Scientist: How does this nanobody sit on its target, a MafI family immunity protein from Actinomycetes? Numbering is sequential along each chain.

Target: MDSRQLHAAVLSLLAESPVTRDEVRADVQELVAAGEVELAFDTMCSWIFDDQLEIEHDHHVRLVALGEALGDTTSAPRLSELVRNHV

Starting design: QVQLQESGGGLVQAGGSLRLSCAVSGITISDYLMYWYRQAPGKQRELVAIIFNEVNLWYADSAKGRFTISRDNTKNTVYLQMDNLKPEDTAVYYCNAVLVADNYWGQGTQVTVSS

Folding the sequences together gives this model.
């Protein structure tokens, strides 16, 4: 599996995410740099959940899509309660 | 100097097919996350498909089983094959290339599906 695009996906979703604390962003970035892309994804989603950060619907869809590509079907779906609903 | 140019849109009867192309210059698409979005009049833009690489693809529920995203890295082009089109697929379709802080959009191509 060519993981470069999956690394880029984690970093892009982090950059667009409501996770703004520098130390958290650095931790995720370091995990990606170490080749721990699945752990980086889990860590990013866990911070969104633990801090109860609201996310846009489109952002959540991209998190779910990346999780599916990484074989992690639990980290992003649990964030559905944090999705801003627009009608 | 980065350009994403969509083409292949048009008017098609329901049940028909279209193939959209996104020709890219100024960046190498294999380094970027490539997305197809669409936006119908009066609606929010929605994500349709993602290509992470040739084996990791994603589709919105509205597109599954009908749309296929692909790319040709030698032509630096991303495609969206759209089959069994429905009137609700009527929208402007946008190609989007993302790498961390880089976020590039095409101008869009209109797809109109008549009943």
């Amino acid at each position: 599996m060519d993981s470069r695009q999956l690394h880029a996906a984690v970093l892009s979703l982090l950059a667009e995410s409501p996770v703004t604390r520098d130390e958290v962003r650095a931790d995720v970035q370091e995990l990606v740099a170490a080749g721990e892309v699945e752990l980086a994804f889990d860590t990013m989603c866990s911070w969104i959940f633990d801090d109860q950060l609201e996310i846009e619907h489109d952002h959540h869809v991209r998190l779910v899509a990346l999780g599916e590509a990484l074989g992690d079907t639990t980290s992003a779906p649990r964030l559905s309660e944090l999705v801003r609903n627009h009608v | 100097q980065v350009q994403l140019q969509e083409s292949g849109g048009g008017l098609v009867q329901a049940g028909g097919s279209l193939r959209l192309s996104c020709a890219v210059s100024g960046i190498t698409i294999s380094d970027y996350l490539m997305y197809w979005y669409r936006q119908a009049p009066g609606k929010q833009r929605e994500l349709v498909a993602i290509i992470f690489n040739e084996v990791n693809l994603w589709y919105a529920d509205s597109a599954k089983g009908r749309f296929t995203i692909s790319r040709d890295n030698t032509k630096n082009t991303v495609y969206l094959q759209m089959d069994n089109l429905k009137p609700e697929d009527t929208a402007v379709y946008y190609c989007n290339a993302v790498l961390v802080a880089d976020n590039y959009w095409g101008q869009g191509t209109q797809v109109t599906v008549s009943s």

Colleague: Structures and binding changes alike are model predictions, not observations. The binder covers two helical stretches. Its CDR2 Phe52 rests against target Leu6, Ala9, Ala65, Leu66 and Ala69, and Trp58 against Val61 and Ala65. Binder Ser30 and Val100 make backbone hydrogen bonds with target Gln5 and Ser12, respectively.

Scientist: What does Tyr35Met in CDR1 do?

Colleague: Predicted binding is essentially unchanged. Tyrosine lies against target Arg62, while the slimmer methionine only grazes it. We keep the starting design.

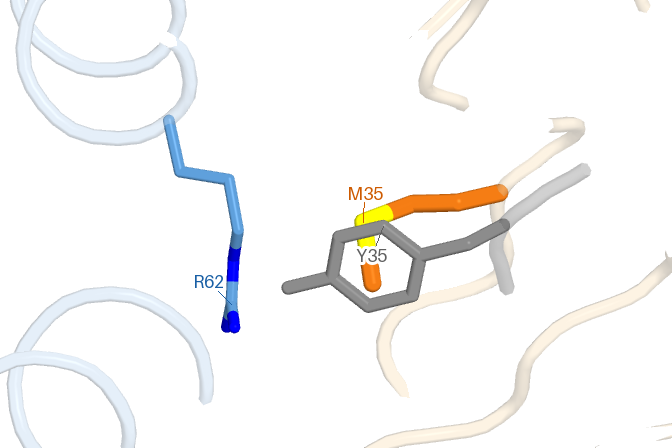
Tyr35Met near target Arg62, with the old side chain gray, the new one orange and target residues blue. Each close-up shows one of several predicted models, with close polar atoms joined by dashes; a bond that most other predictions lack is treated as absent in the text.

Scientist: And Phe52Pro?

Colleague: Predicted binding is sharply reduced, with no reliable pose. Phenylalanine spans the target's leucine and alanine patch. Proline probably cannot cover it, and also constrains the backbone.

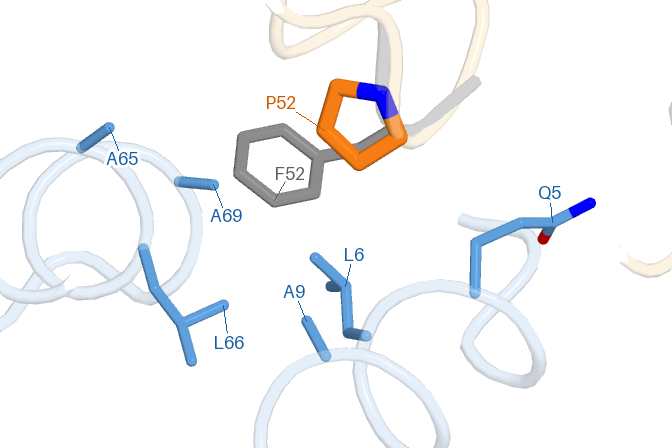
Phe52Pro overlaid on the earlier pose, by target Leu6, Ala9 and Leu66.

Scientist: What about Ile50Val + Asn103Asp, in CDR2 and CDR3?

Colleague: The pair greatly reduces predicted binding and leaves the placement uncertain. Ile50 originally brushes target Ala65, and Asn103 brushes Glu16. Aspartate might repel that glutamate, but either change could be responsible.

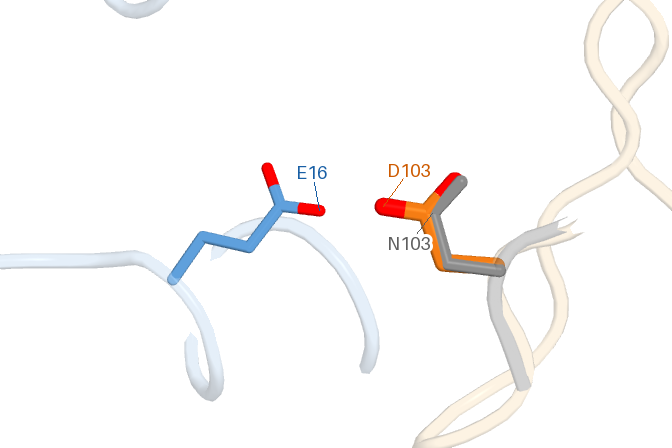
Asn103Asp overlaid on the earlier pose, near target Glu16.

Scientist: How does Asp31Trp + Asn56Phe fare?

Colleague: Predicted binding is much reduced, without a dependable pose. CDR1 Asp31 skims target Arg4, and CDR2 Asn56 leans on Ala69. Either bulky replacement might crowd its site.

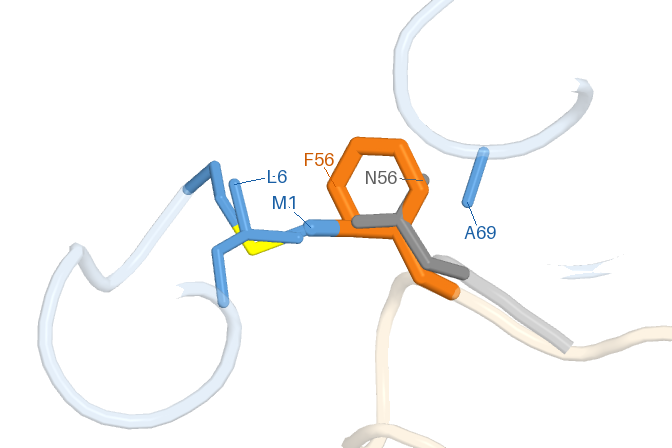
Asn56Phe with target Met1, Leu6 and Ala69.

Scientist: What happens with Tyr35Trp?

Colleague: It strongly reduces predicted binding, and no convincing pose emerges. The larger ring may not fit beside target Arg62.

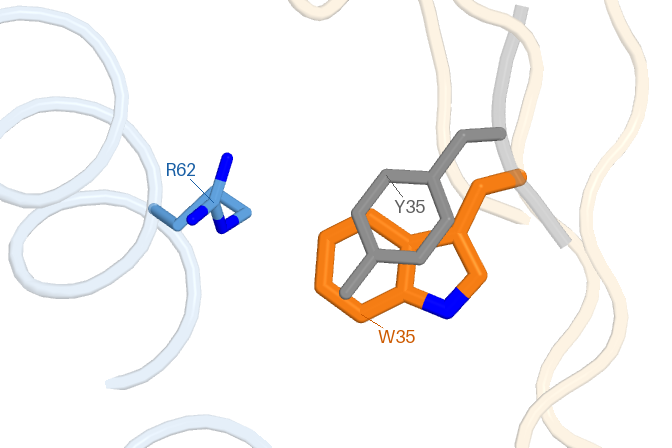
Tyr35Trp beside target Arg62.

Scientist: And Leu33Tyr + Leu99Ser?

Colleague: Predicted binding is heavily reduced, with the placement unresolved. CDR1 Leu33 rests on target Gln5 and Ala9, while CDR3 Leu99 grazes Ala8 and Ser12. Added bulk at 33 or lost hydrophobic support at 99 could explain it.

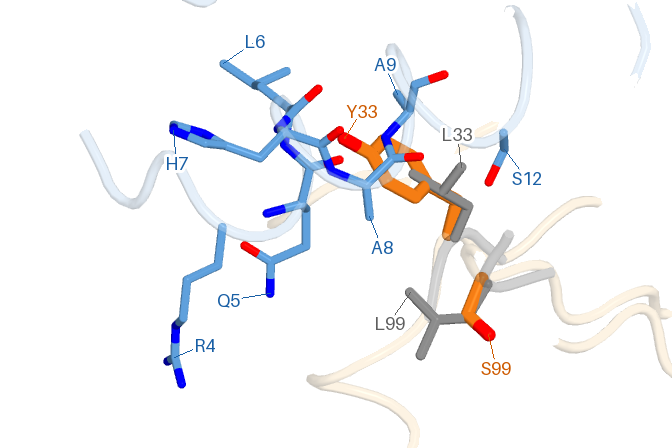
Leu33Tyr + Leu99Ser overlaid on the earlier pose, by target Gln5, Ala8, Ala9 and Ser12.

Scientist: What does Tyr35Phe give?

Colleague: Greatly reduced predicted binding, and no trustworthy pose. Only the hydroxyl goes, yet methionine lacks one too and is tolerated. The contact with target Arg62 doesn't explain this.

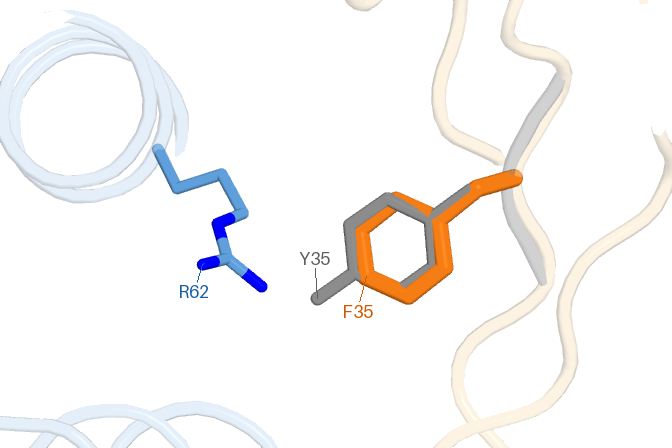
Tyr35Phe overlaid on the earlier pose, beside target Arg62.

Scientist: How about Val98Ile in CDR3?

Colleague: Predicted binding stays about level. Isoleucine keeps valine's faint contacts with target Ser12 and Glu16 and just reaches Arg62, apparently too lightly to matter. We keep valine.

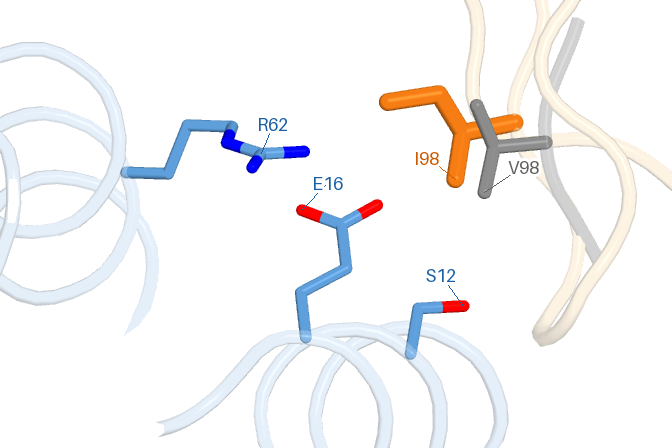
Val98Ile among target Ser12, Glu16 and Arg62.

Scientist: And Val98Glu?

Colleague: Predicted binding is improved. Where valine makes only glancing contacts, glutamate forms a salt bridge with target Arg62, which seemingly outweighs having the negative Glu16 nearby. This becomes the best design so far.

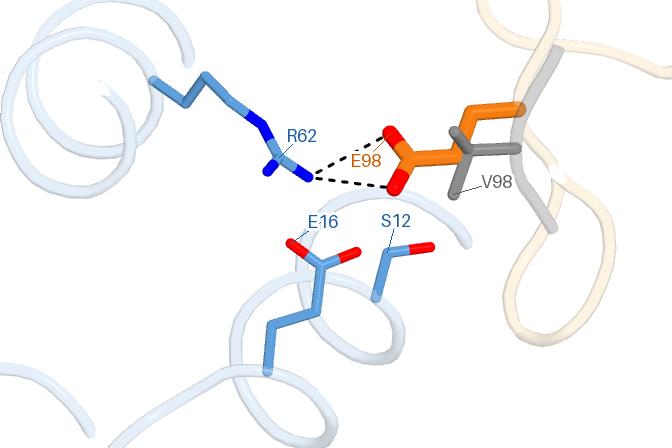
Val98Glu among target Ser12, Glu16 and Arg62.

Scientist: From there, what does Glu98Lys + Val100Phe do?

Colleague: It improves predicted binding, and both changes carry forward. The salt bridge goes, and lysine lies against target Arg62 despite their like charges. Phe100 retains valine's contact with target Leu11 and backbone hydrogen bond to Ser12. Binder Tyr37 and Asn56 gain contacts with target Asp58 and Leu6, respectively. Better packing may compensate for the charge, but neither change can be credited alone.

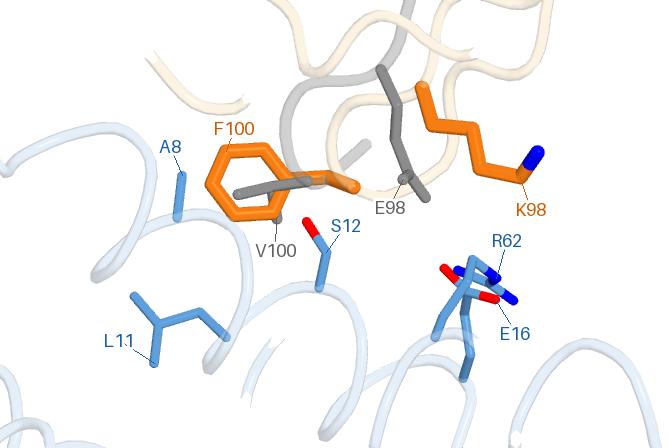
Glu98Lys + Val100Phe with target Leu11, Ser12, Glu16 and Arg62.

Scientist: What about Leu99Val?

Colleague: Predicted binding is steeply reduced, and the pose becomes unreliable. Leucine's light contacts with target Ala8 and Ser12 hardly explain that. Perhaps it supports the shape of CDR3.

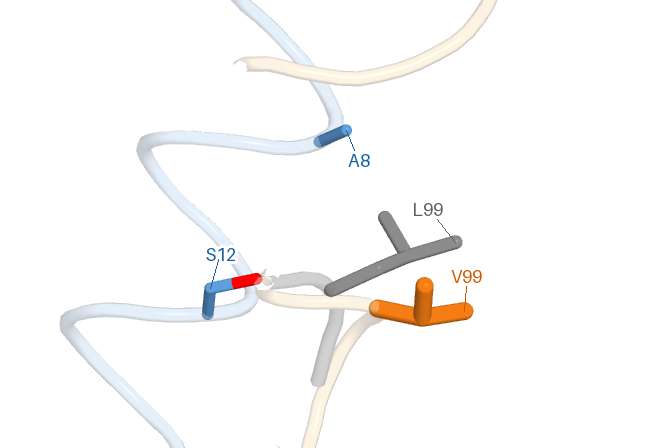
Leu99Val near target Ala8 and Ser12.

Scientist: And Phe52Leu?

Colleague: That greatly reduces predicted binding, leaving no clear placement. Leucine is hydrophobic too, so the target patch around Leu6 and Leu66 probably favors the ring's breadth and shape.

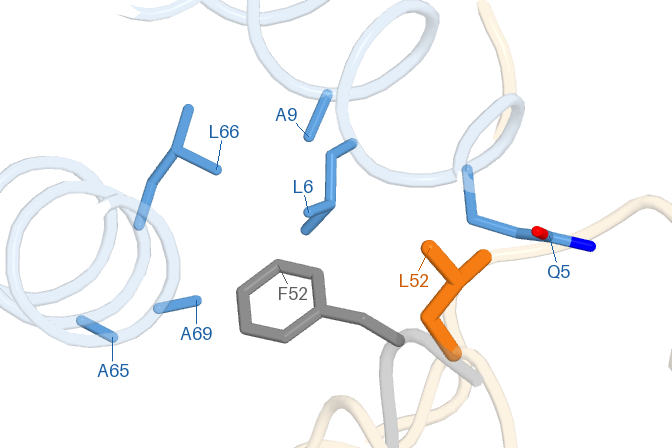
Phe52Leu overlaid on the earlier pose, by target Leu6, Ala9 and Leu66.

Scientist: What comes of Leu33Ala?

Colleague: Predicted binding is greatly improved, making this the best design so far. Leucine presses on target Gln5 and Ala9, whereas alanine merely brushes Gln5. Binder Lys98 gains a backbone hydrogen bond with target Ser12, and Asn103 a hydrogen bond with Glu16. Meanwhile, binder Leu47, Asn53 and Asn56 lose their hold on target Val61, Asp2 and Leu6, respectively. Removing bulk may let the binder settle with CDR3 better seated.

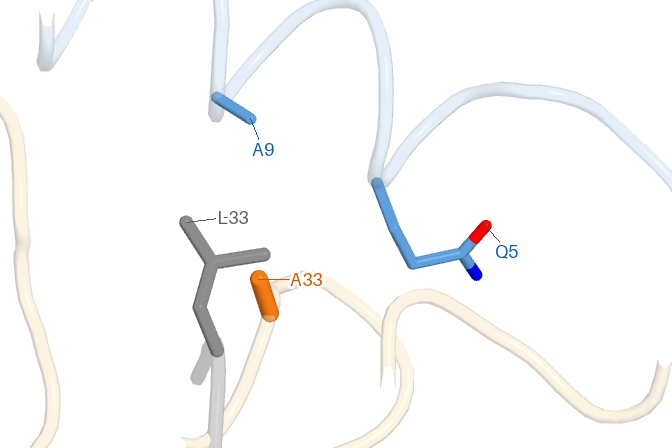
Leu33Ala beside target Gln5 and Ala9.

Scientist: How does Ser30Asp in CDR1 fare?

Colleague: Predicted binding is strongly reduced. The backbone hydrogen bond with target Gln5 disappears, and aspartate finds no stable partner. Its charge or shape may displace the loop.

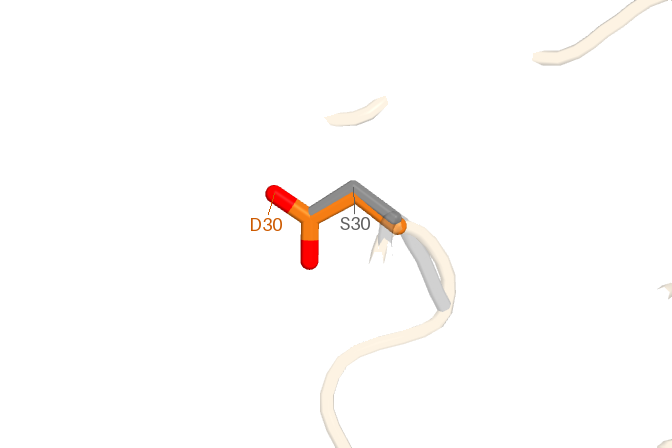
Ser30Asp with the old binder overlaid on the new pose and no target residue close enough to draw.

Scientist: And Trp58Asn + Phe100Tyr?

Colleague: Together they sharply reduce predicted binding, with no credible pose. Asparagine likely cannot replace tryptophan's cover over target Val61 and Ala65, though tyrosine's added hydroxyl near target Leu11 could also contribute.

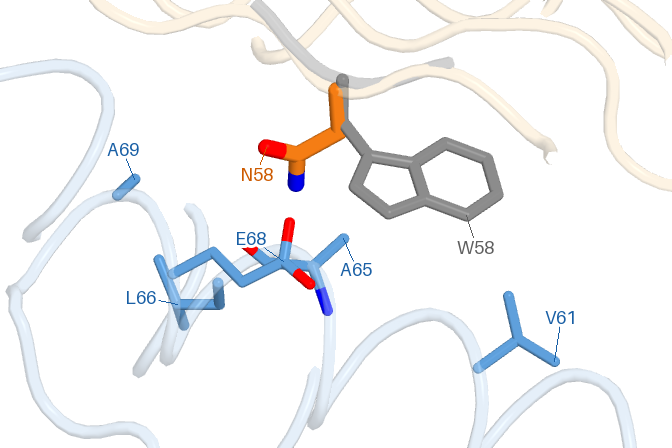
Trp58Asn overlaid on the earlier pose, by target Val61 and Ala65.

Scientist: What does Asn56Thr do?

Colleague: Predicted binding is much reduced, and the placement is doubtful. In the best design so far, Asn56 rests on target Ala69 and hydrogen bonds to its backbone. Shorter, branched threonine may miss that geometry.

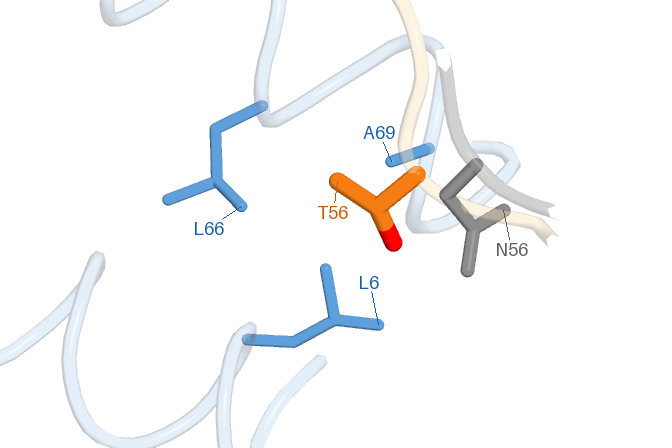
Asn56Thr overlaid on the earlier pose, near target Leu6, Leu66 and Ala69.

Scientist: What about Asn56Asp + Asn103Pro?

Colleague: Predicted binding is greatly reduced, and the binder sits differently. Asp56 leaves target Ala69 and only grazes Arg62, while Pro103 loses the bond to target Glu16 and has no lasting contact. Neither replacement has asparagine's hydrogen-donating amide, so either might matter.

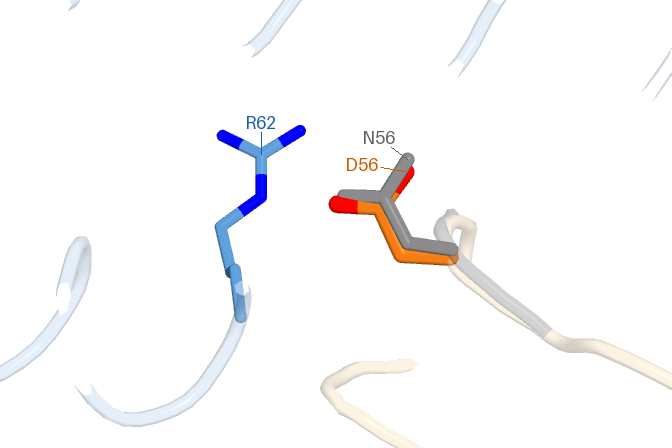
Asn56Asp near target Arg62, with the old binder overlaid on the new pose.

Scientist: And Tyr35Asp + Asn53Tyr?

Colleague: They heavily reduce predicted binding and yield no reliable pose. Beforehand, Tyr35 only skims target Arg62, and CDR2 Asn53 lightly meets target Met1, Asp2, Gln5 and Leu6. Those faint contacts don't explain the loss.

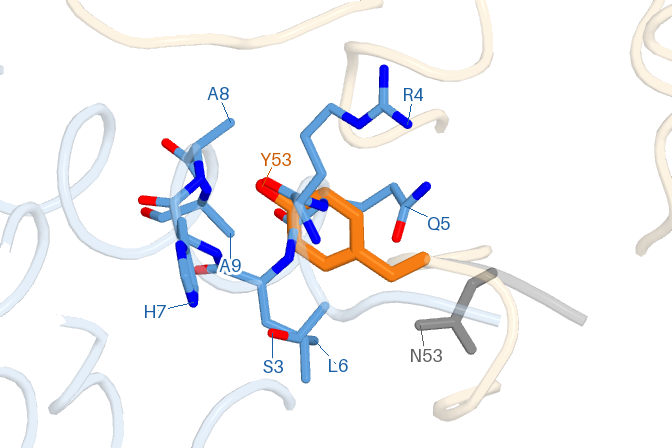
Asn53Tyr overlaid on the earlier pose, near target Gln5 and Leu6.

Scientist: Which design is best overall?

Colleague: The one with Leu33Ala + Val98Lys + Val100Phe relative to the start. Its predicted binding is greatly improved, and its interface is modelled with confidence.

Final design: QVQLQESGGGLVQAGGSLRLSCAVSGITISDYAMYWYRQAPGKQRELVAIIFNEVNLWYADSAKGRFTISRDNTKNTVYLQMDNLKPEDTAVYYCNAKLFADNYWGQGTQVTVSS

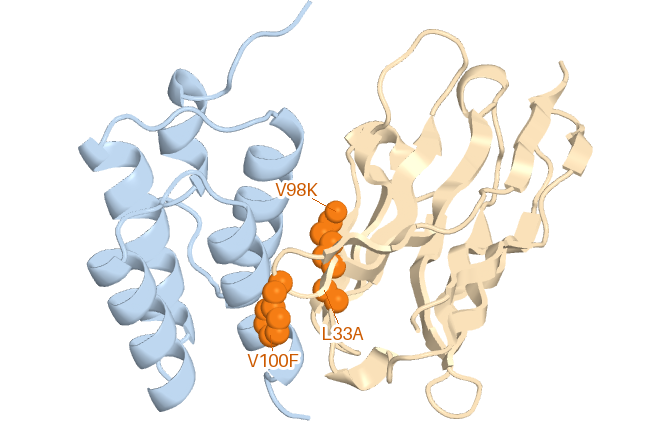
The whole final complex, with the target pale blue, the binder pale orange and side chains that differ from the start as orange spheres.

Scientist: So what does this target want from a binder?

Colleague: The predictions favor broad aromatic side chains over its hydrophobic surface: Phe52 across the leucine and alanine patch, Trp58 over Val61 and Ala65, and perhaps Phe100 against Leu11. Polar contacts surround these, with binder Ser30 meeting target Gln5, Asp31 meeting Arg4, Tyr37 meeting Asp58, Asn56 meeting Ala69, and Asn103 meeting Glu16.

They also favor small alanine at binder position 33 and a long, charged side chain at 98 reaching target Arg62, either glutamate or, alongside Phe100, lysine. They disfavor shrinking Phe52 or Leu99, putting aspartate at 30 or threonine at 56, and swapping Tyr35 for another aromatic residue.